Nanobody mutations against a DHH family phosphoesterase

The surface this nanobody covers on its target, a DHH family phosphoesterase from Gammaproteobacteria, spans a helix, a neighbouring strand, the start of the chain and a long loop with several charged residues. Every structure and binding outcome here comes from computation, with no experimental measurement behind it.

Target sequence: MIYVFGHQNPDSDSICSALVTADWLNMLGKFATPFRLGEITPETAFILQQAGVEAPRLLSEDLSGTSVWLVDFTDAEQGPPSLALSNICL

Starting nanobody: QVQLVETGGGLVQAGGSLRLSCAASGNISSFYNVGWFRQAPGKQRELVAAINNNGNTEYADSVKGRFTISRDNTKGSVYLQMNSLKPEDTAVYYCAAWGSTYYYYLNPYWGRGTQVTVSS

Computed backbone of the complex, before any changes:
Amino acid sequence: MIYVFGHQNPDSDSICSALVTADWLNMLGKFATPFRLGEITPETAFILQQAGVEAPRLLSEDLSGTSVWLVDFTDAEQGPPSLALSNICL
Amino acid sequence: QVQLVETGGGLVQAGGSLRLSCAASGNISSFYNVGWFRQAPGKQRELVAAINNNGNTEYADSVKGRFTISRDNTKGSVYLQMNSLKPEDTAVYYCAAWGSTYYYYLNPYWGRGTQVTVSS
Repeated sequence: MIYVFGHQNPDSDSICSALVTADWLNMLGKFATPFRLGEITPETAFILQQAGVEAPRLLSEDLSGTSVWLVDFTDAEQGPPSLALSNICL
Repeated sequence: QVQLVETGGGLVQAGGSLRLSCAASGNISSFYNVGWFRQAPGKQRELVAAINNNGNTEYADSVKGRFTISRDNTKGSVYLQMNSLKPEDTAVYYCAAWGSTYYYYLNPYWGRGTQVTVSS
């Protein structure tokens, strides 16, 4: 299972990219699920409401040994500490 | 819209077996993936087993060789055969459907869950 998410304190780009990237991976025959690392902004909530799409689920579990696909990241320190123990697919 | 209903949960002794069933109503064919997740108290949901439209499967390492996922494409049903059960398998088990060409199905769709309790 590939966990797809953007940085902590997510904005609209990181939330939407996680949703679309996970869907693209599933279309290619992988098993992928989108997540968020924090609360969404009211702006992001409005965008999702207009699209009829729910926000992705909050990720709070340990990522050790988990396959991850990072969107809108430049540094692993933008994620939880266990991200360093994950299998980053990018 | 899709509704997922799990059955087959219950109490079983360690080393025993259970078979979970997930009945889908509505347009389940809109999803690439179906499968089972579980959530133990105080933990996040984790993948147990998944199967896609091509018949490819994935299992959590902790259940490989003990659990088998299958689907009946005629009925739109998904099954999880759980053998050699351990107390560590105690959780609420959720049927899920995810991955779709339709934008309004970008997140997983979940059943309500069924309790599985494995006593030592």

Numbering is sequential along each chain shown and follows no antibody scheme. In the starting model, binder CDR1 meets target N26, M27 and F31, while CDR2 lies over target F31 and reaches target M1. CDR3 extends from the helix, at target L19 and D23, to the strand and the loop, and the framework also touches the target. Mutations are always in the binder. Each trial is compared with the baseline, the best design up to that point.

Trial 1. L106G vs. the baseline, in predicted binding: a tie. Binder L106, in CDR3, rests against target L19 and D23 on the helix, whereas the glycine only grazes target T33, P34 and E54. Two hydrogen bonds also go, from the binder S100 backbone to target D23 and from binder N107 to the target E54 backbone. The contacts do not explain why these losses cost nothing, but the leucine side chain appears dispensable. The baseline stays.

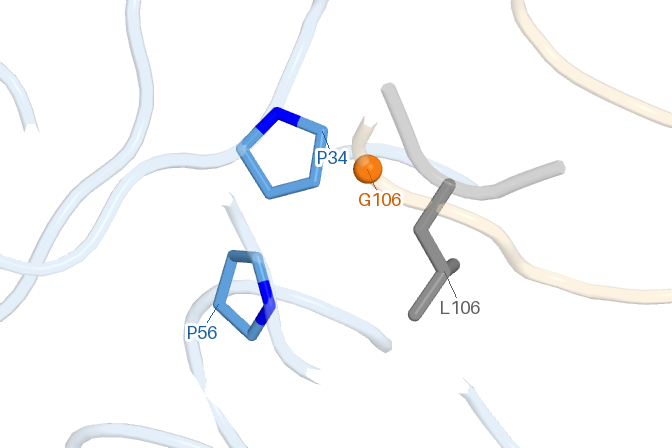
L106G near target P34 and P56, with the old binder laid onto the new pose; in close-ups the old side chain is gray, the new one orange and the target's residues blue. Throughout, dashed lines are the polar contacts of just the one model drawn; the discussion ignores those that don't recur across predictions.

Trial 2. The Y32H+N33Q+S100T variant gets a computed verdict of detrimental. In the baseline's CDR1, Y32 lies against target N26 and M27, and N33 hydrogen-bonds to target N26 while touching target F31. Binder S100, in CDR3, bonds to target D23 through its backbone. The variant cannot be placed reliably on the target, so there are no new contacts to compare. Each substitution is fairly conservative, but together they alter three positions facing the helix, and none can be singled out. All three are dropped.

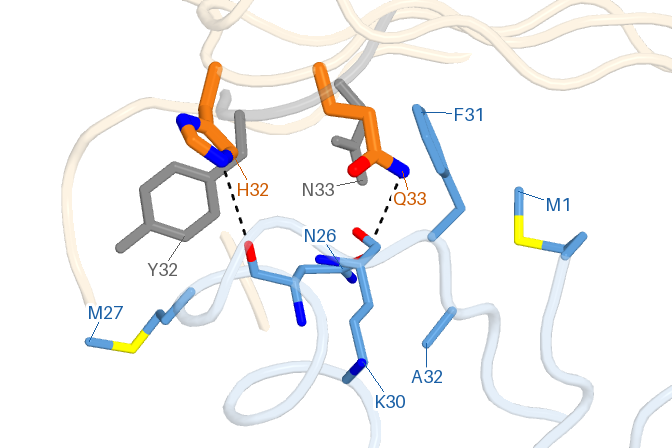
N33Q and Y32H, shown with target N26, M27, F31 and nearby residues.

Trial 3. What Y105N produces, according to the prediction, is tighter binding. The CDR3 tyrosine has no consistent contact with the target, while the asparagine sits against target E54. Its neighbour, binder Y104, now touches target G52 and V53 and forms a backbone-to-backbone hydrogen bond with target E54. In exchange, binder L47 leaves target M1, and binder S100 and N107 lose their hydrogen bonds. A smaller polar residue may let this tyrosine-rich stretch settle closer to the target loop. Y105N enters the baseline.

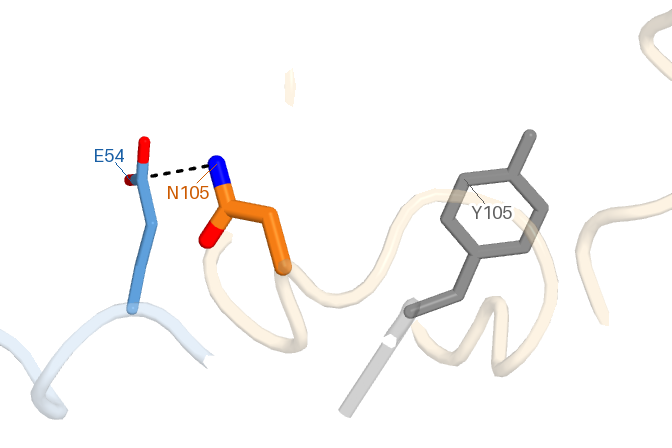
Y105N beside target E54.

Trial 4. Here is the call for N33S: predicted binding is down. The serine still touches target F31 but lacks the asparagine's hydrogen bond to target N26, probably because it is too short to reach. CDR3 shifts too: binder Y104 loses its contact with target G52 and its bond to target E54, and binder N105 also leaves that glutamate. The return of the binder L47 contact and the binder N107 bond evidently does not compensate. N33 is kept.

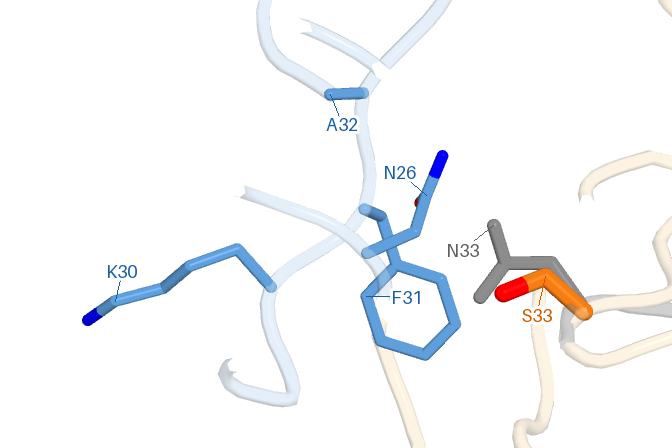
N33S with target N26, K30, F31 and A32.

Trial 5. Judged against the baseline, the Y32K+N52G+L106G variant's modelled hold on the target is firmer. Binder K32 keeps the tyrosine's contact with target M27 but not with target N26. In CDR2, the glycine gives up the asparagine's hydrogen bond to the target G29 backbone and only brushes target F31. At binder position 106, leucine contacts with target L19 and P34 give way to a backbone-to-backbone hydrogen bond with target L19.

The framework adjusts as well. Binder Q44 switches its hydrogen bond from the backbone of target D62 to that of target L58, and the binder R45 backbone bonds to target R57. Binder L47 replaces binder F37 against target M1, and binder Y104 leaves target G52. Removing side chains may allow a closer main-chain approach, but L106G was neutral alone in an earlier background, and no one mutation can take the credit. All three are carried forward.

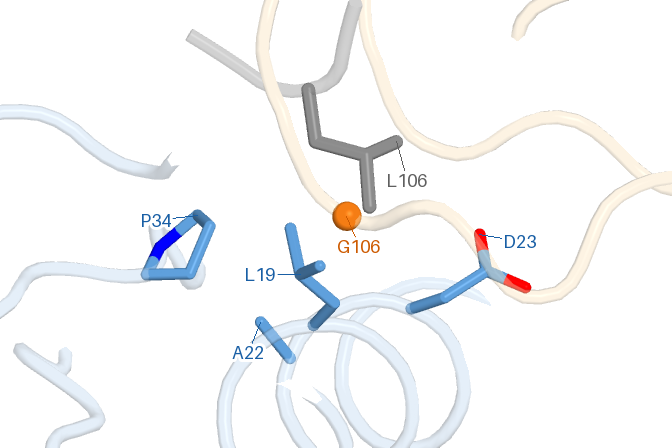
L106G among target L19, A22, D23 and P34.

Trial 6. For the I51W+N54D+T57I variant, we'd expect binding to be weaker than the baseline's. All three positions are in CDR2. Binder residues 51 and 57 skim target F31 both before and after, and D54 makes only a faint new contact with target G29. The clearer changes are in the framework, where binder Q44 and R45 lose their hydrogen bonds to target L58 and R57, and binder R45 sits near the like charge of target R57. The bulky tryptophan could be disturbing how CDR2 sits, though this trial does not isolate it. The baseline is unchanged.

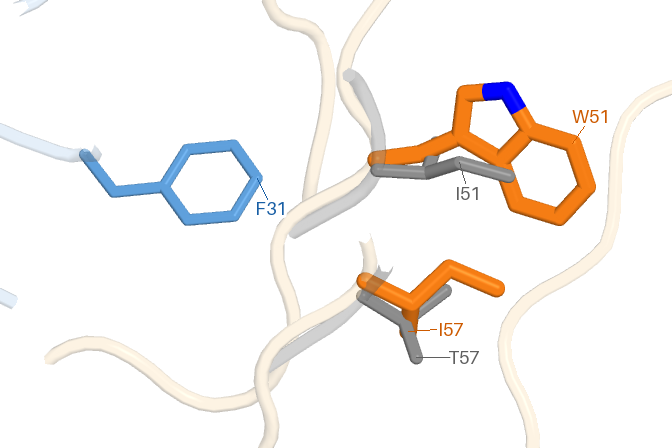
I51W and T57I near target F31.

Trial 7. I51M+E58Y+W98T vs. the baseline, in predicted binding: a large advantage to the baseline. Binder I51 is peripheral, but the other two are well connected. Binder E58 hydrogen-bonds to the target M1 backbone and leans on target F31. Binder W98, in CDR3, lies against target M1 and hydrogen-bonds to target N26 and the target A32 backbone. The variant yields no dependable model of the complex. Losing both the carboxylate and the broad indole ring at this patch is a plausible cause, although their shares cannot be separated. Nothing is kept.

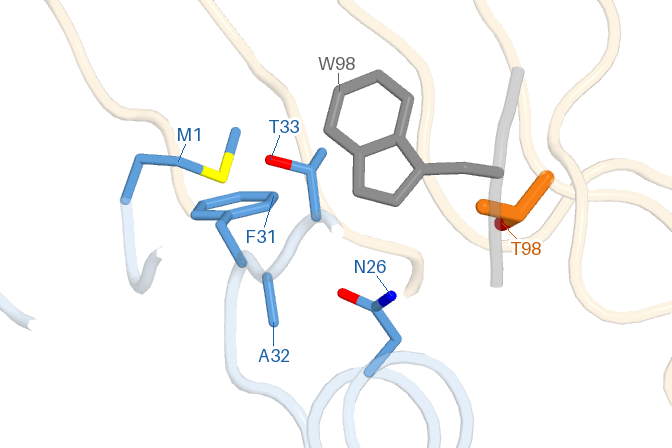
W98T with target M1, N26, F31, A32 and T33, the variant laid onto the earlier design's pose.

Trial 8. The computed verdict on A50S+G52E+N107W is strongly detrimental, and the nanobody takes up a different pose. Binder A50 had rested on target F31, with binder G52 at the ring's fringe, but neither replacement stays in touch with the target. Binder N107 had touched target L19 and bonded to the target E54 backbone, whereas the tryptophan lies against target L19, N26 and P34. Polar groups may suit the phenyl ring poorly, or the tryptophan may push CDR3 out of place. The variant is discarded.

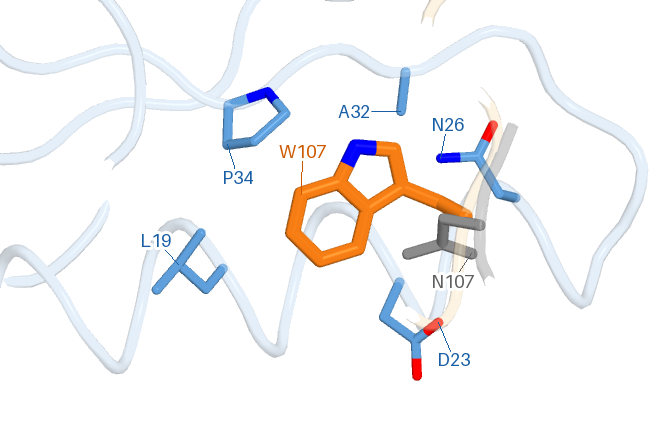
N107W with target L19, D23, N26, A32 and P34, the old binder laid onto the new pose.

Trial 9. What Y103D produces in the model is tighter binding. This CDR3 tyrosine has no lasting contact with the target, and the aspartate only just reaches target D23 and G52. Meanwhile, binder W98 loses its hydrogen bond to target N26. The contacts do not account for the gain, especially as the new acid lies near another acid. An effect on the shape of CDR3 is possible. Y103D joins the baseline.

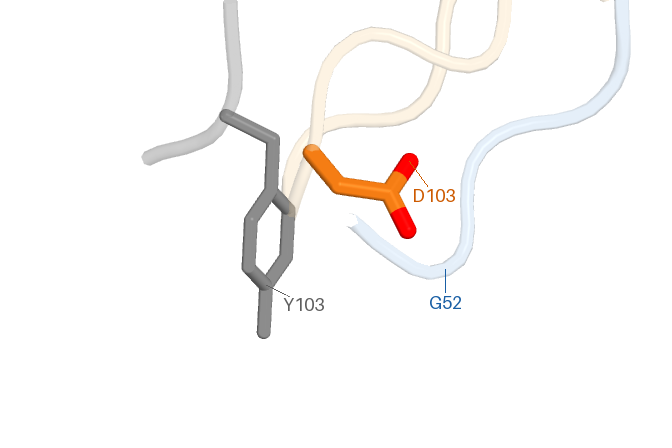
Y103D near target G52.

Trial 10. The call for T57I is that predicted binding is flat. Threonine and isoleucine both branch at the beta carbon, and both make only glancing contact with target F31. Trading the hydroxyl for more hydrocarbon seems to matter little at the edge of the interface. The baseline keeps T57.

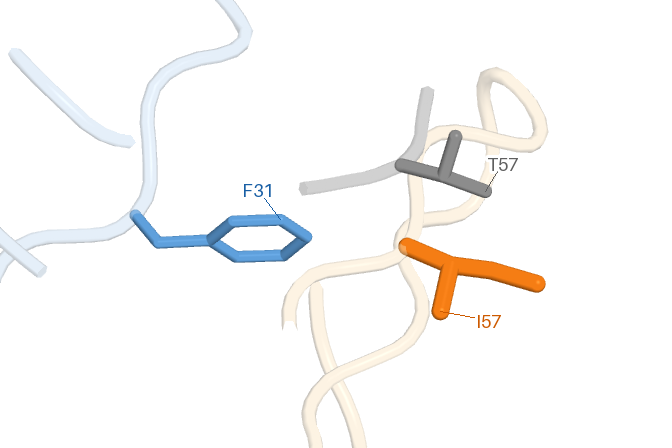
T57I near target F31.

Trial 11. Against the baseline, the K32T+I51L+T57I variant's predicted grip is firmer. In the current baseline model, binder K32 forms a salt bridge with target D23 and touches target N26 and M27. Threonine keeps the latter two contacts without the salt bridge. Binder positions 51 and 57 remain marginal to target F31, and binder N56 loses a hydrogen bond to the target G29 backbone. These changes do not explain the improvement, though they show the salt bridge can be spared. T57I was neutral alone on this same baseline, which points to K32T, I51L or the combination. All three are adopted.

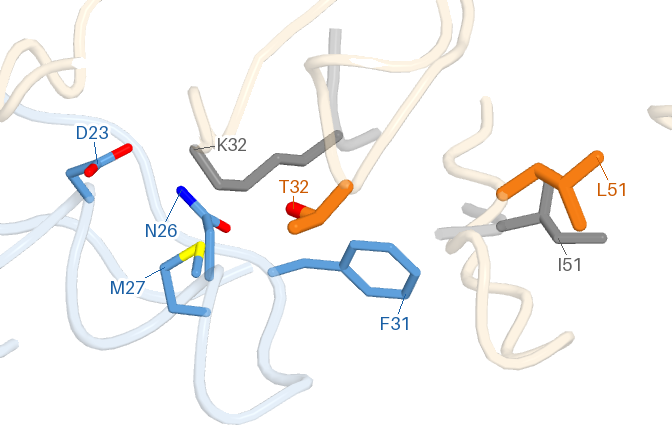
K32T and I51L with target D23, N26, M27 and F31.

Trial 12. For G52R+I57L+S100F, we'd expect binding to be far weaker than the baseline's. Binder G52 and I57 sit at the rim of target F31, and the binder S100 backbone hydrogen-bonds to target D23. No trustworthy pose emerges for the variant. Arginine and phenylalanine add considerable bulk where the baseline has very little, so crowding at either position is a reasonable guess. The baseline stands.

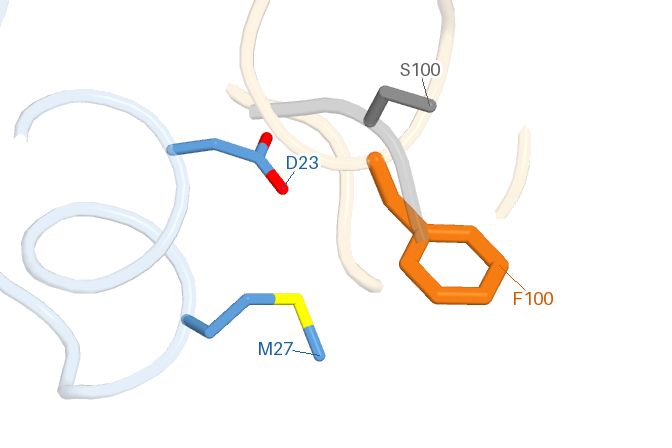
S100F with target D23 and M27, the variant laid onto the earlier design's pose.

Trial 13. T32S+W98Y+S100F vs. the baseline, in predicted binding: the baseline, by a wide margin. The mutations affect binder T32 against target N26 and M27, binder W98 against target M1 and A32, and binder S100 at target D23. The variant's position on the target is too uncertain to read contacts from. Tyrosine is aromatic but would struggle to reproduce the geometry of the indole's hydrogen bond. However, S100F is shared with the previous trial and could be responsible for both results. None is retained.

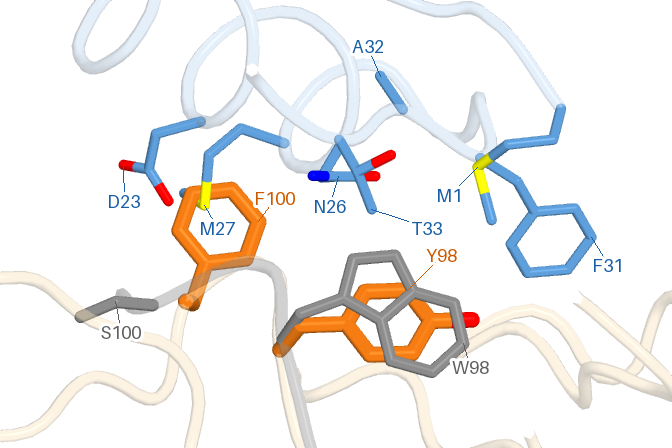
W98Y and S100F with target M1, D23, N26, M27, F31 and A32, the variant laid onto the earlier design's pose.

Trial 14. The N33P+T101V+N105D variant is computed to be severely detrimental, and it finds no well-defined placement. In the baseline, binder T101 has no regular target contact, and binder N105 lightly touches target L19, D23 and V53. Proline cannot make the hydrogen bond from binder N33 to target N26, and it restricts the CDR1 backbone. That fits the loss seen with N33S, although putting another acid near target D23 may also contribute. The baseline is kept.

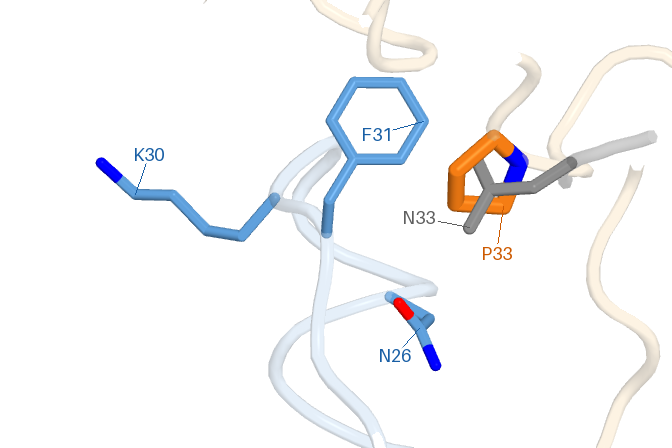
N33P with target N26, K30 and F31.

Trial 15. What E58W is predicted to produce is much weaker binding. The tryptophan touches target M1 and F31, as the glutamate does, but the hydrogen bond to the target M1 backbone is gone. Binder W98 also loses target M1, binder Y104 loses target V20, and binder Q44 loses its bond to the target E61 backbone. The position appears to need a hydrogen-bond acceptor of modest size, which is consistent with the result of the variant containing E58Y. E58 stays.

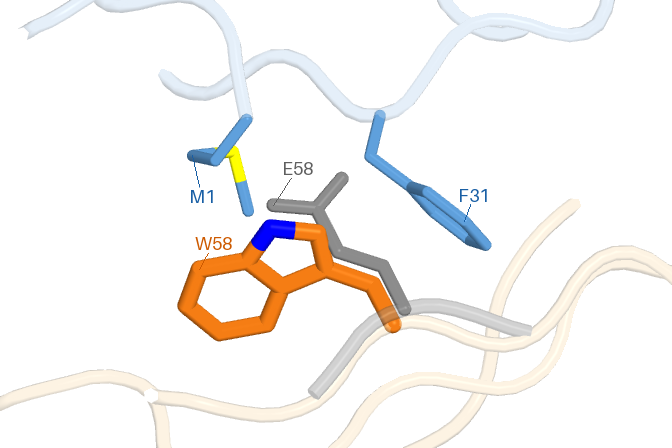
E58W with target M1 and F31.

Trial 16. The call for G99N is that predicted binding is sharply down. Binder G99 makes only slight contact with target D23 and N26, yet the variant has no credible docked model. The glycine lies between binder W98 and S100, both of which hydrogen-bond to the target. There may be no room for a side chain here, or CDR3 may need backbone angles that glycine adopts most easily. G99 is retained.

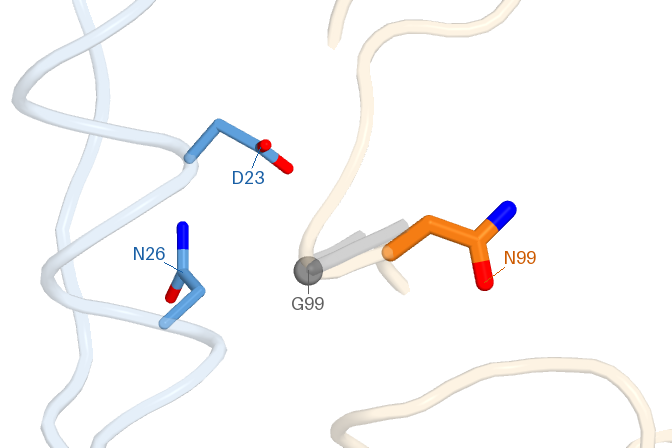
G99N with target D23 and N26.

The best design overall is the trial 11 variant, which carries Y32T+I51L+N52G+T57I+Y103D+Y105N+L106G relative to the start. Its predicted binding is far better than the starting nanobody's, and its interface is modelled with confidence.

Final nanobody: QVQLVETGGGLVQAGGSLRLSCAASGNISSFTNVGWFRQAPGKQRELVAALGNNGNIEYADSVKGRFTISRDNTKGSVYLQMNSLKPEDTAVYYCAAWGSTYDYNGNPYWGRGTQVTVSS

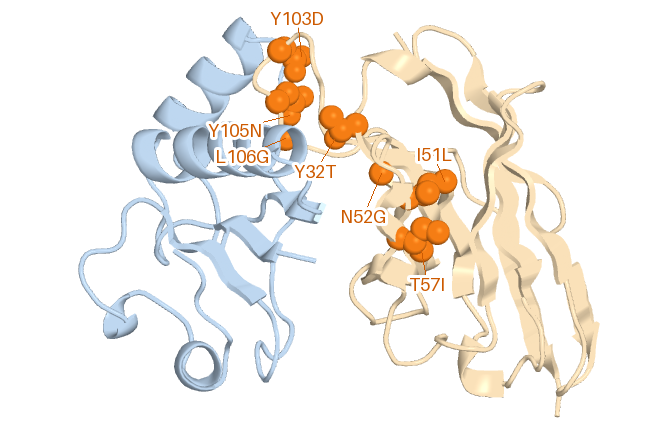
The whole final complex, with the target pale blue, the binder pale orange and the side chains that differ from the start as orange spheres.

The predictions favor a binder that keeps its hydrogen bonds around target M1, N26 and F31. Single mutations support an asparagine at binder position 33, to reach target N26, and a glutamate at 58, to bond to the target M1 backbone. They also support glycine at binder position 99. Binder W98 bridges target M1 and A32, and binder A50 offers target F31 a small nonpolar surface. Both look worth keeping, though they were changed only alongside other residues.

Along the helix, the favored design uses compact binder residues: T32 against target N26 and M27, and S100 and G106 bonding through their backbones to target D23 and L19. In CDR3, asparagine at 105 and aspartate at 103 each do better than a tyrosine that made no consistent contact. Binder Y104 covers target V20, and binder N107 bonds to the target E54 backbone. In the framework, Q44, R45 and W110 engage the target loop from R57 to E61, and L47 meets target M1, but none of these was mutated.

The predictions argue against shortening binder N33, making binder E58 aromatic or giving binder G99 a side chain. Less certainly, since the evidence comes from combined mutations, they also disfavor replacing binder W98 or adding bulk at binder positions 51, 52, 100 and 107.